The target is a bacterial Activator of Hsp90 ATPase 1 family protein, or one domain of it: MNLDQFKPKTVYVTYIAATPEKVWHALTTGDVTKQFFFGRRVEIELQPGGTFRFWQPDGTLDVEGKVIVCDSPRKLAVTWRVMCHEEMRKLPECLVTYQIDDLGKVVRLTMTEAHQIELPEKMLEGGRRGWPVILNNLKTLLETGSPLPPFDFMSEAKPALDEMKEAARKLTSDV

The starting design is a 63-residue minibinder: MLSEEQYESLFSFAIRELRRIARGEDPPTDFPAIVNFFYYAQYFAEQGSPKTREEFREVAKEL

Predicted starting complex, target first:
Amino acid sequence: MNLDQFKPKTVYVTYIAATPEKVWHALTTGDVTKQFFFGRRVEIELQPGGTFRFWQPDGTLDVEGKVIVCDSPRKLAVTWRVMCHEEMRKLPECLVTYQIDDLGKVVRLTMTEAHQIELPEKMLEGGRRGWPVILNNLKTLLETGSPLPPFDFMSEAKPALDEMKEAARKLTSDV
Amino acid sequence: MLSEEQYESLFSFAIRELRRIARGEDPPTDFPAIVNFFYYAQYFAEQGSPKTREEFREVAKEL
Repeated sequence: MNLDQFKPKTVYVTYIAATPEKVWHALTTGDVTKQFFFGRRVEIELQPGGTFRFWQPDGTLDVEGKVIVCDSPRKLAVTWRVMCHEEMRKLPECLVTYQIDDLGKVVRLTMTEAHQIELPEKMLEGGRRGWPVILNNLKTLLETGSPLPPFDFMSEAKPALDEMKEAARKLTSDV
Repeated sequence: MLSEEQYESLFSFAIRELRRIARGEDPPTDFPAIVNFFYYAQYFAEQGSPKTREEFREVAKEL
């Protein structure tokens, strides 16, 4: 694997009133990830070269990868391949990095998703809209004991649906 | 750059999932998946054959 080819495409910074150890535990424990990561449970061997998996709520494999960096409680980096669909399995994996910086009573958590090929911007939009929900769920969970209250995902997706419908109308004109 | 085979595969995937949404058969369980289906279908239809564009227009009407 050539790590130099991974180029950051999505970067989020979140400040959490928690210890680095609690943030690390939440990111690496399946019973905790299911509370903030869309019901997915992580399964991870916490060493470089260890396996990394996310399991969907129905028990099927969502994501598979390898641990690249495991510097508890400061830094975790994993390769990331979507496995739940045959079509997605054919895409090159990305690299997800969590950097946990201890500011005393606050942690600065930096999440980076990096890709090794040029992807169309539209193919990155799912992650760009999903990661903020995940990270705010994590923050709210650690600060209050519960994740964010549920909200209507279809209502949040409506701008993308409207854009798709407009594009469908336009394709009849010149092709 | 994606290959022609990858285009066709990802388009078929997106259309399949969008039809499930339109029919209420398998409602999406998370936000990123919903957004991905919309954008993948659009992006790949713009690169696709007349048949591919016809399928995309059909699904958009169903939603």

The site is mostly helical. Binder helix 1 lies against target H85, E87 and M88, and the following loop reaches target F38 and R40. Helix 2 sits between target segments P120–G130 and F153–A167, while helix 3 follows target M164–T172. All structures and changes in binding described here come from computation, not experiment. Each candidate carries mutations to the incumbent, the best binder so far, and these are kept only if it ranks better.

The first candidate combines F13Q, T29I and A60L. F13 in helix 1 rests on target H85, E87 and M88, while T29 and A60 only graze the target. The candidate ranks worse and cannot be placed reliably. Losing a hydrophobic side chain at position 13 may contribute, but the three effects are not separable.

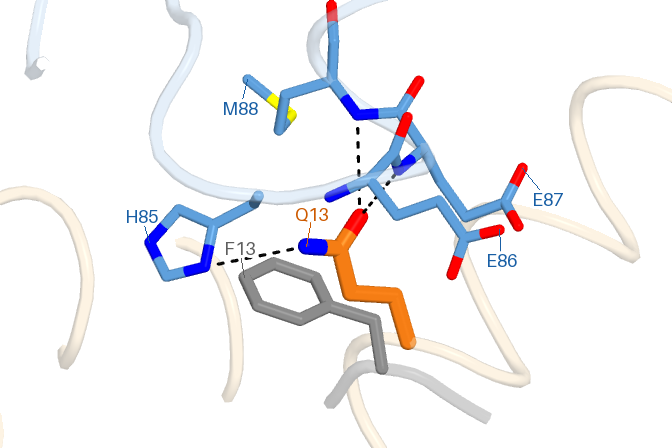
F13Q is shown with the old side chain in gray, the new one in orange, and target H85, E86, E87 and M88 in blue. Throughout, dashed lines are the polar contacts of just the one model drawn; a bond that most other predictions lack is treated as absent in the text.

L63P alters the binder's last residue, which lies against target L161 and M164 and hydrogen bonds through its backbone to target K165. The result is a predicted loss. Proline makes no lasting contact, and gains elsewhere, including a hydrogen bond from T29 to target R40, do not compensate. Its short, constrained ring probably cannot reproduce leucine's reach or backbone geometry.

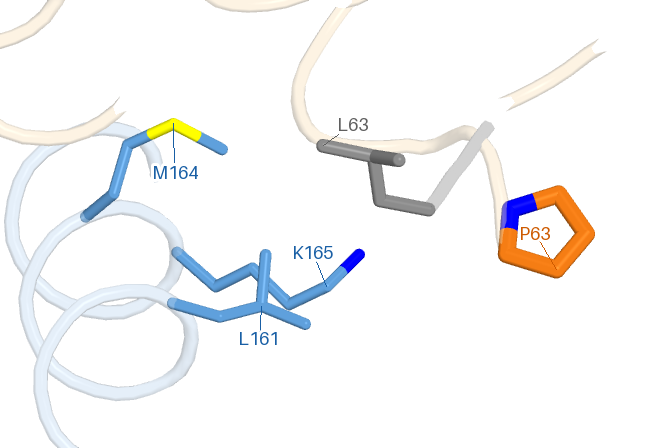
L63P is shown beside target L161, M164 and K165.

R53V replaces a helix 3 arginine that touches target L171. The ranking is essentially unchanged. Valine touches the same leucine, suggesting that this contact needs only some aliphatic surface and no charge.

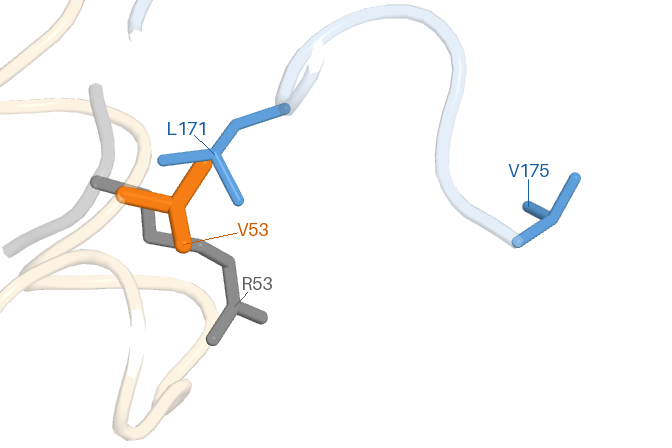
R53V appears with target L171 and V175.

One turn along, R57M changes a residue that leans on target A168 and T172. Predicted binding stays about the same. Methionine meets target L171 and T172, so its flexible chain apparently substitutes for the aliphatic part of arginine.

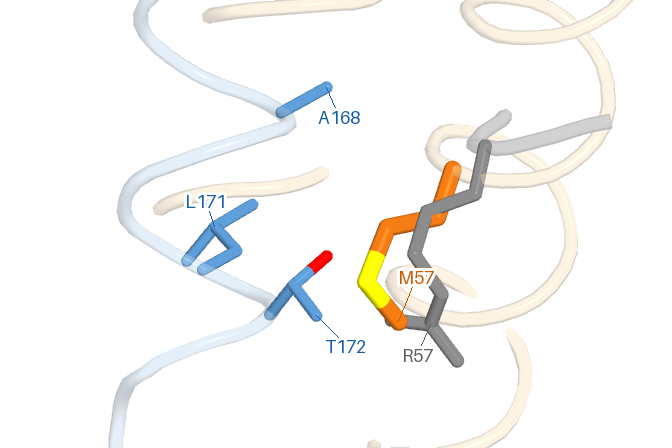
R57M is drawn with target A168, L171 and T172.

V35E, F38M and F56V come together. In helix 2, V35 contacts target E125, G126 and R129, and binder F38 contacts target A157, A160, L161 and M164. In helix 3, F56 covers target M164, A167, A168 and L171. This candidate is a poorer predicted binder, with no dependable pose. A new negative charge near target E125 and reduced hydrophobic coverage are both plausible causes.

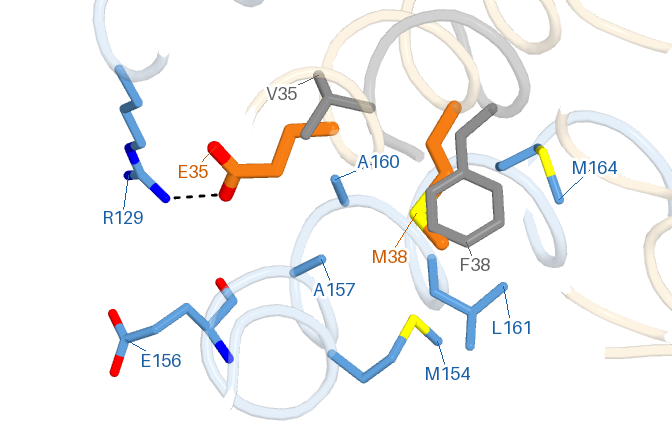
F38M and V35E are shown with target R129, M154, E156, A157, A160, L161 and M164.

V35A shortens the side chain facing target E125, G126 and R129. It ranks level with the incumbent. Alanine only brushes target R129 and A160, and binder Y39 loses its hydrogen bond to target E163, while N36 gains packing against target G126. Valine's contacts therefore seem dispensable in this background.

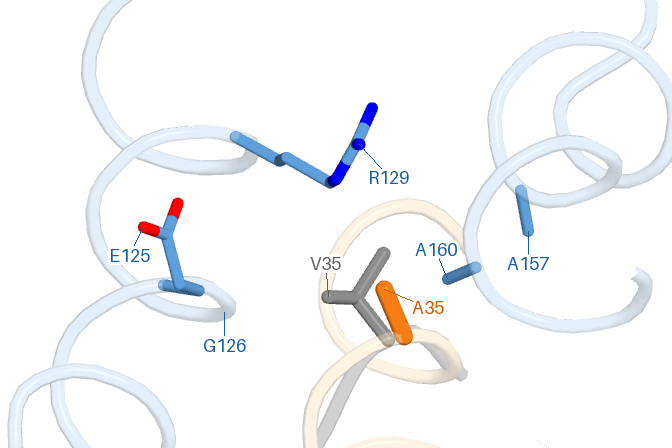
V35A appears among target E125, G126, R129, A157 and A160.

The next candidate carries D30S, Y40I and A60E. Loop residue D30 touches target F38 and forms a salt bridge with target R40, binder Y40 rests on target M123, and A60 sits just off target M164, K165 and A168. The predicted loss is large, and the binding pose is uncertain. Removing the salt bridge or putting glutamate beside a largely nonpolar patch could be responsible, though neither is tested alone.

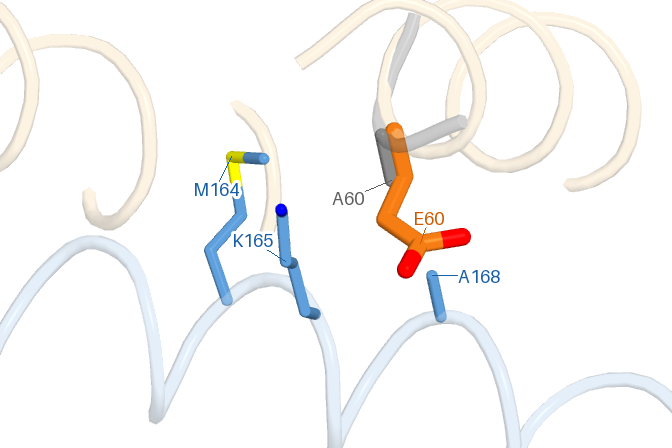
A60E is shown near target M164, K165 and A168, with the variant laid onto the earlier design's pose.

E5W, V35T and L63N span the binder. E5 in helix 1 has no stable target contact, V35 faces target E125, G126 and R129, and L63 engages target L161, M164 and K165. The candidate ranks far worse and yields no trustworthy pose. Two nonpolar contact residues become polar, and the L63P result makes the missing leucine a reasonable suspect.

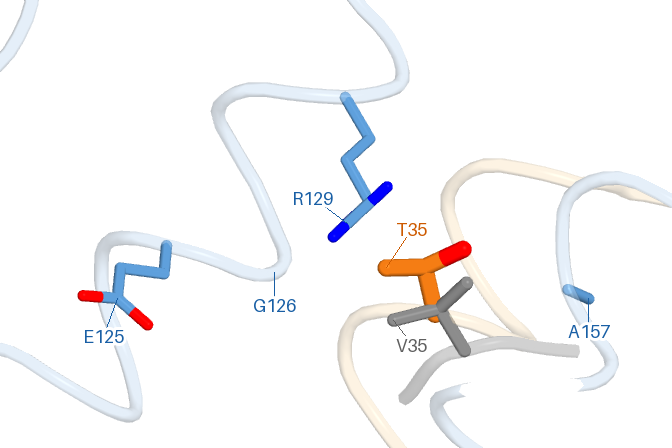
V35T is drawn with target E125, G126, R129 and A157.

F13L exchanges the aromatic ring on target H85, E87 and M88 for a branched aliphatic group. This candidate is predicted to bind more tightly and replaces the starting design as the incumbent. Leucine keeps those partners, while binder S9, E17 and V35 gain contacts with target E87, H85 and A157, respectively. A smaller hydrophobic residue may let helix 1 settle closer.

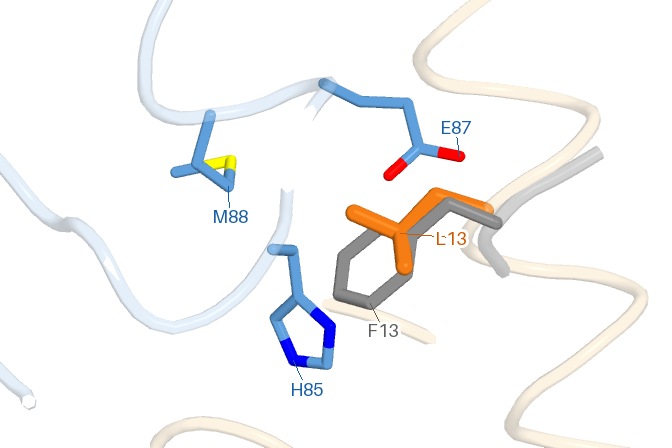
F13L is shown against target H85, E87 and M88.

V35I adds a carbon to the side chain now touching target E125, G126, R129 and A157. There is no clear predicted change, so valine stays. Isoleucine also reaches target A160, and binder F31 gains target V133, but Y39 loses its hydrogen bond to target R129. These changes may cancel.

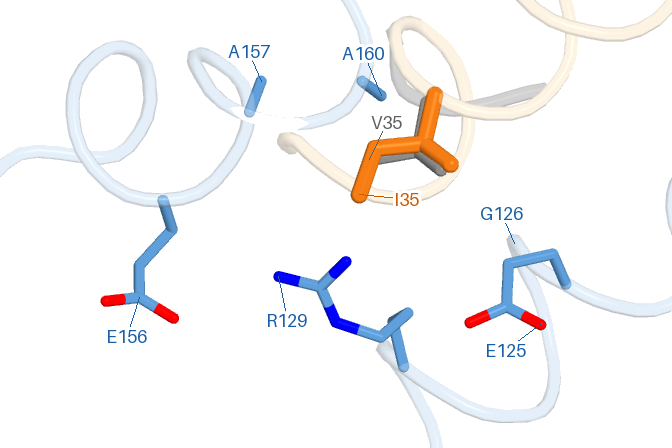
V35I appears with target E125, G126, R129, E156, A157 and A160.

P28K changes a loop proline that only skims target M154. The candidate ranks about the same. Lysine is similarly peripheral, just grazing target Q56, which probably explains the tolerance. The backbone hydrogen bond from binder L63 to target K165 disappears without evident cost.

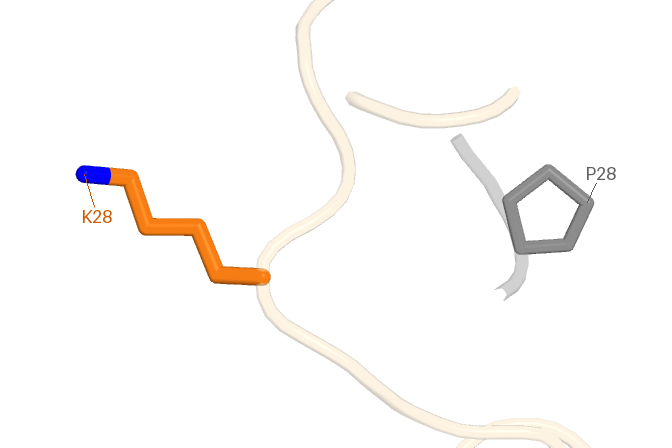
P28K is shown with the old binder laid onto the new pose and no target residue near enough to draw.

V35I, F38A and Y40M all lie in helix 2. V35 contacts target E125, G126, R129 and A157, binder F38 covers target A160, L161 and M164, and Y40 rests on target M123. The predicted gain is large, and all three mutations join F13L in the incumbent. I35 extends to target A160, A38 retains target A160 and M164, and M40 keeps target M123. Binder L18 and F31 gain target M164 and V133, respectively, while L2 shifts from target L119 and M123 to L91. Since V35I alone is neutral, the gain probably involves one or both of the other mutations, perhaps in concert with it. Less aromatic bulk may help helix 2 seat between the target helices.

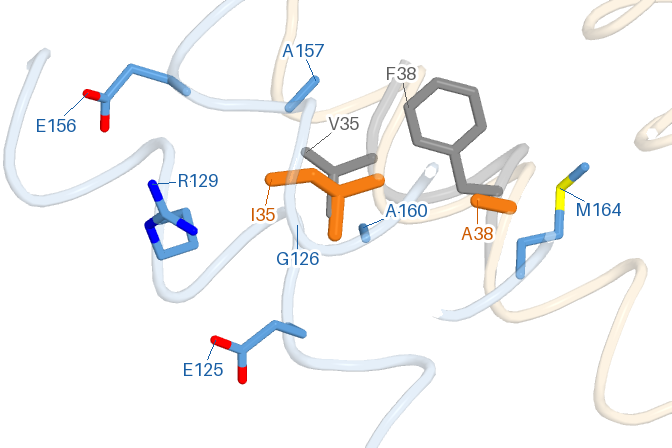
V35I and F38A are drawn with target E125, G126, R129, E156, A157, A160 and M164.

L10R, Q42Y and P50Y alter one residue in each helix, where the originals touch target L91, A167 and D174, respectively. The result is a much poorer predicted binder. R10 and Y42 keep the same partners, Y50 loses contact, and binder E46 and R57 release target L171 and A168. A charge against hydrophobic target L91 or a disturbed helix 3 could explain this, but the contacts do not single out a cause.

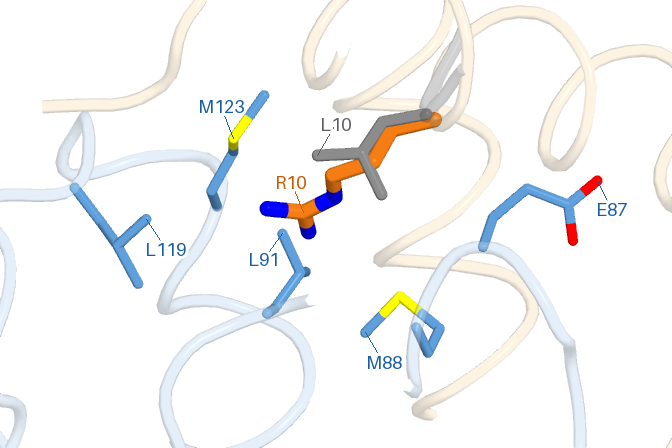
L10R is shown with target E87, M88, L91, L119 and M123.

D30N, F31P and R53K follow. D30 supplies the salt bridge to target R40, F31 at the start of helix 2 nestles among target F38, R129, V133, F153 and E156, and R53 touches target L171. This candidate is predicted to bind more weakly. N30 loses the salt bridge, P31 reaches only target F38 and F153, and K53 keeps its contact. New hydrogen bonds from binder T29 to target R40 and Q56 apparently fail to make up for the missing charge pair and aromatic ring.

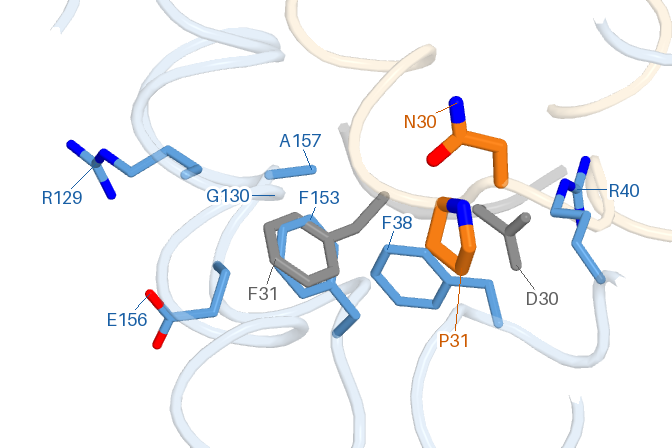
F31P and D30N appear with target F38, R40, R129, G130, F153, E156 and A157.

L13K, P27K and F31I change the leucine on target H85, E87 and M88, a loop proline with no regular partner, and the ring beside target V133 and F153. The candidate ranks far worse. K13 hydrogen bonds to target H85 but leaves M88. I31 touches target F153, M154 and E156, giving up target F38, R129 and V133. Poorer hydrophobic packing at either position is a likely contributor.

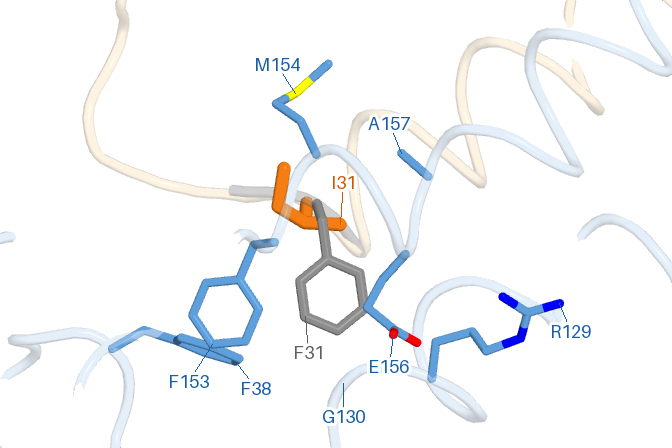
F31I is drawn among target F38, R129, G130, F153, M154, E156 and A157.

P32F, A38F and Q42I run along helix 2. P32 lies on target F38, G126 and G130, A38 on target A160 and M164, and Q42 on target A167. Predicted binding is about unchanged, and the incumbent stays. F32 covers target G126, G127, G130 and W131, the restored binder F38 adds target M154 and L161, and I42 meets target K122, E163 and M164. Binder D30 and I34 lose packing, which may offset these additions. Phenylalanine at position 38 is thus tolerable in this combination.

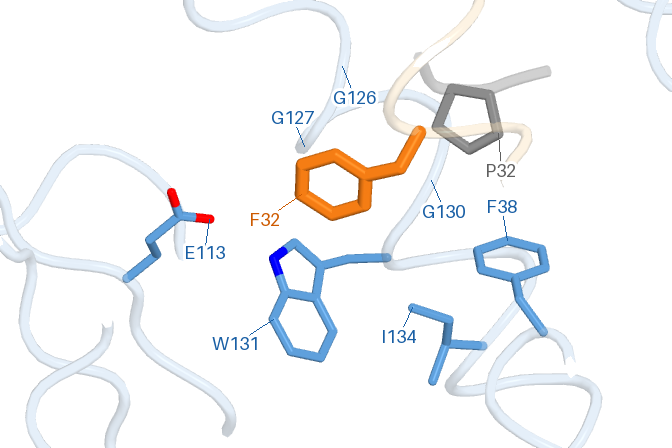
P32F is shown with target F38, E113, G126, G127, G130, W131 and I134.

F31P, A38V and R57Q replace the ring beside target V133 and F153, the alanine on target A160 and M164, and the arginine on target A168 and T172. A large predicted loss follows. P31 retains only target F153, and binder D30 loses its salt bridge. V38 keeps alanine's partners, and Q57 hydrogen bonds to target T172 and the A168 backbone. F31P is the likeliest cause, since each candidate lacking F31 ranks worse, although none isolates that position.

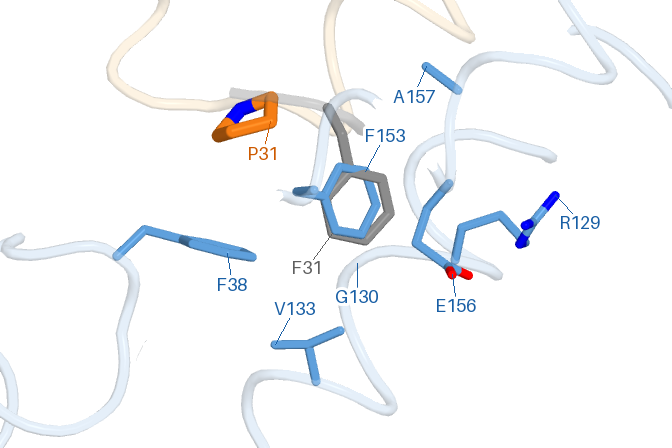
F31P appears with target F38, R129, G130, V133, F153, E156 and A157.

R57G removes the side chain that meets target A168 and T172. The candidate is a poorer predicted binder. Glycine scarcely reaches either residue, and binder L2 loses target L91 and I117. Given that methionine is tolerated here in the starting design, lost packing or a less stable helix is a more likely reason than lost charge.

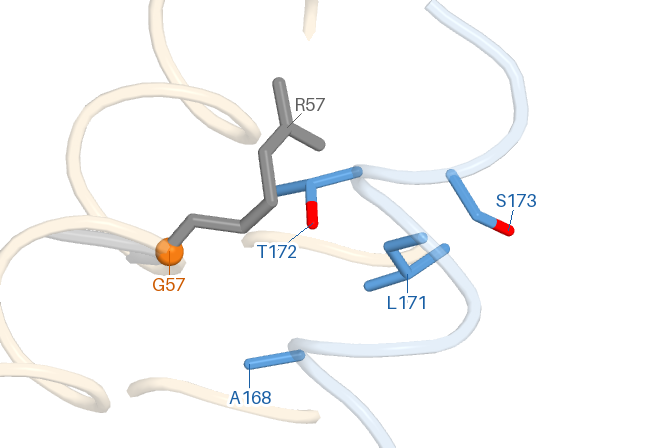
R57G is drawn beside target A168, L171, T172 and S173.

Y39D, Y43G and A60W change helices 2 and 3. Y39 lies across target K122, E125, A160 and E163 and hydrogen bonds to the last of these. Y43 covers target P120 and M123, and A60 lightly touches target M164, K165 and A168. This candidate is predicted to bind far more weakly. D39 forms salt bridges with target K122 and R129 but sits near the like charge of target E125, and G43 makes almost no contact. W60 spreads over target L161, M164, K165 and A168. The loss of both tyrosine rings may outweigh the new interactions, though tryptophan could also disturb the fit.

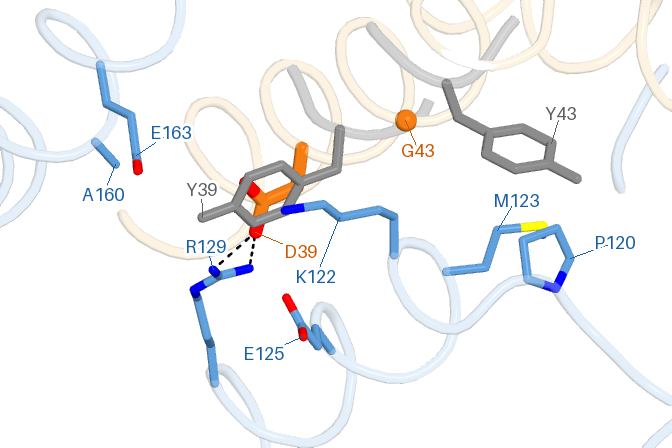
Y39D and Y43G are shown with target P120, K122, M123, E125, R129, A160 and E163.

The best design overall carries F13L, V35I, F38A and Y40M, ranks far better than the start, and has a confidently predicted interface: MLSEEQYESLFSLAIRELRRIARGEDPPTDFPAIINFAYMAQYFAEQGSPKTREEFREVAKEL

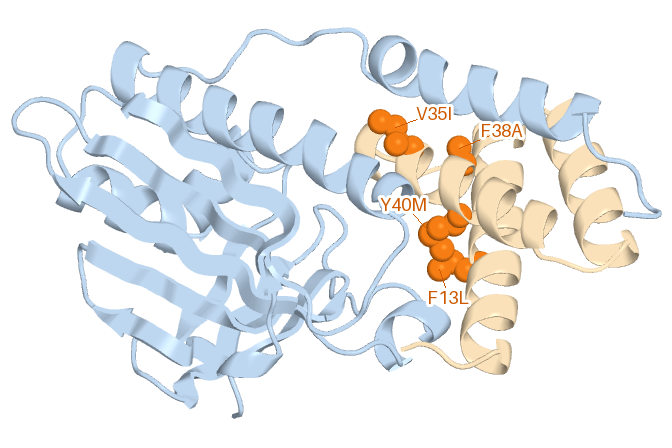
The final complex is shown with the target in pale blue, the binder in pale orange, and the side chains that differ from the start as orange spheres.

Against this target, the predictions favor closely fitting nonpolar side chains over added bulk. The clearest single preference is leucine at binder position 13, against target H85, E87 and M88. Helix 2 carries much of the interface, with I35, A38 and M40 favored as a set. Aromatic residues appear worth keeping at position 31, beside target V133 and F153, at 39 and 43, along target P120–E125, and at 56, over target M164–L171. The same holds for D30, which pairs with target R40, although the evidence for all of these comes from combined mutations. Single mutations support a long side chain at 57 and leucine at 63, whereas positions 28 and 53 tolerate the substitutions tried.

The predictions disfavor glycine at 57 and proline at 63. With less certainty about individual causes, they also disfavor polar or charged residues at 10, 13 and 35, removal of the rings at 31, 39 and 43, and larger residues at 60. Extra hydrogen bonds or salt bridges bring no predicted gain in candidates that also give up hydrophobic packing at these key positions.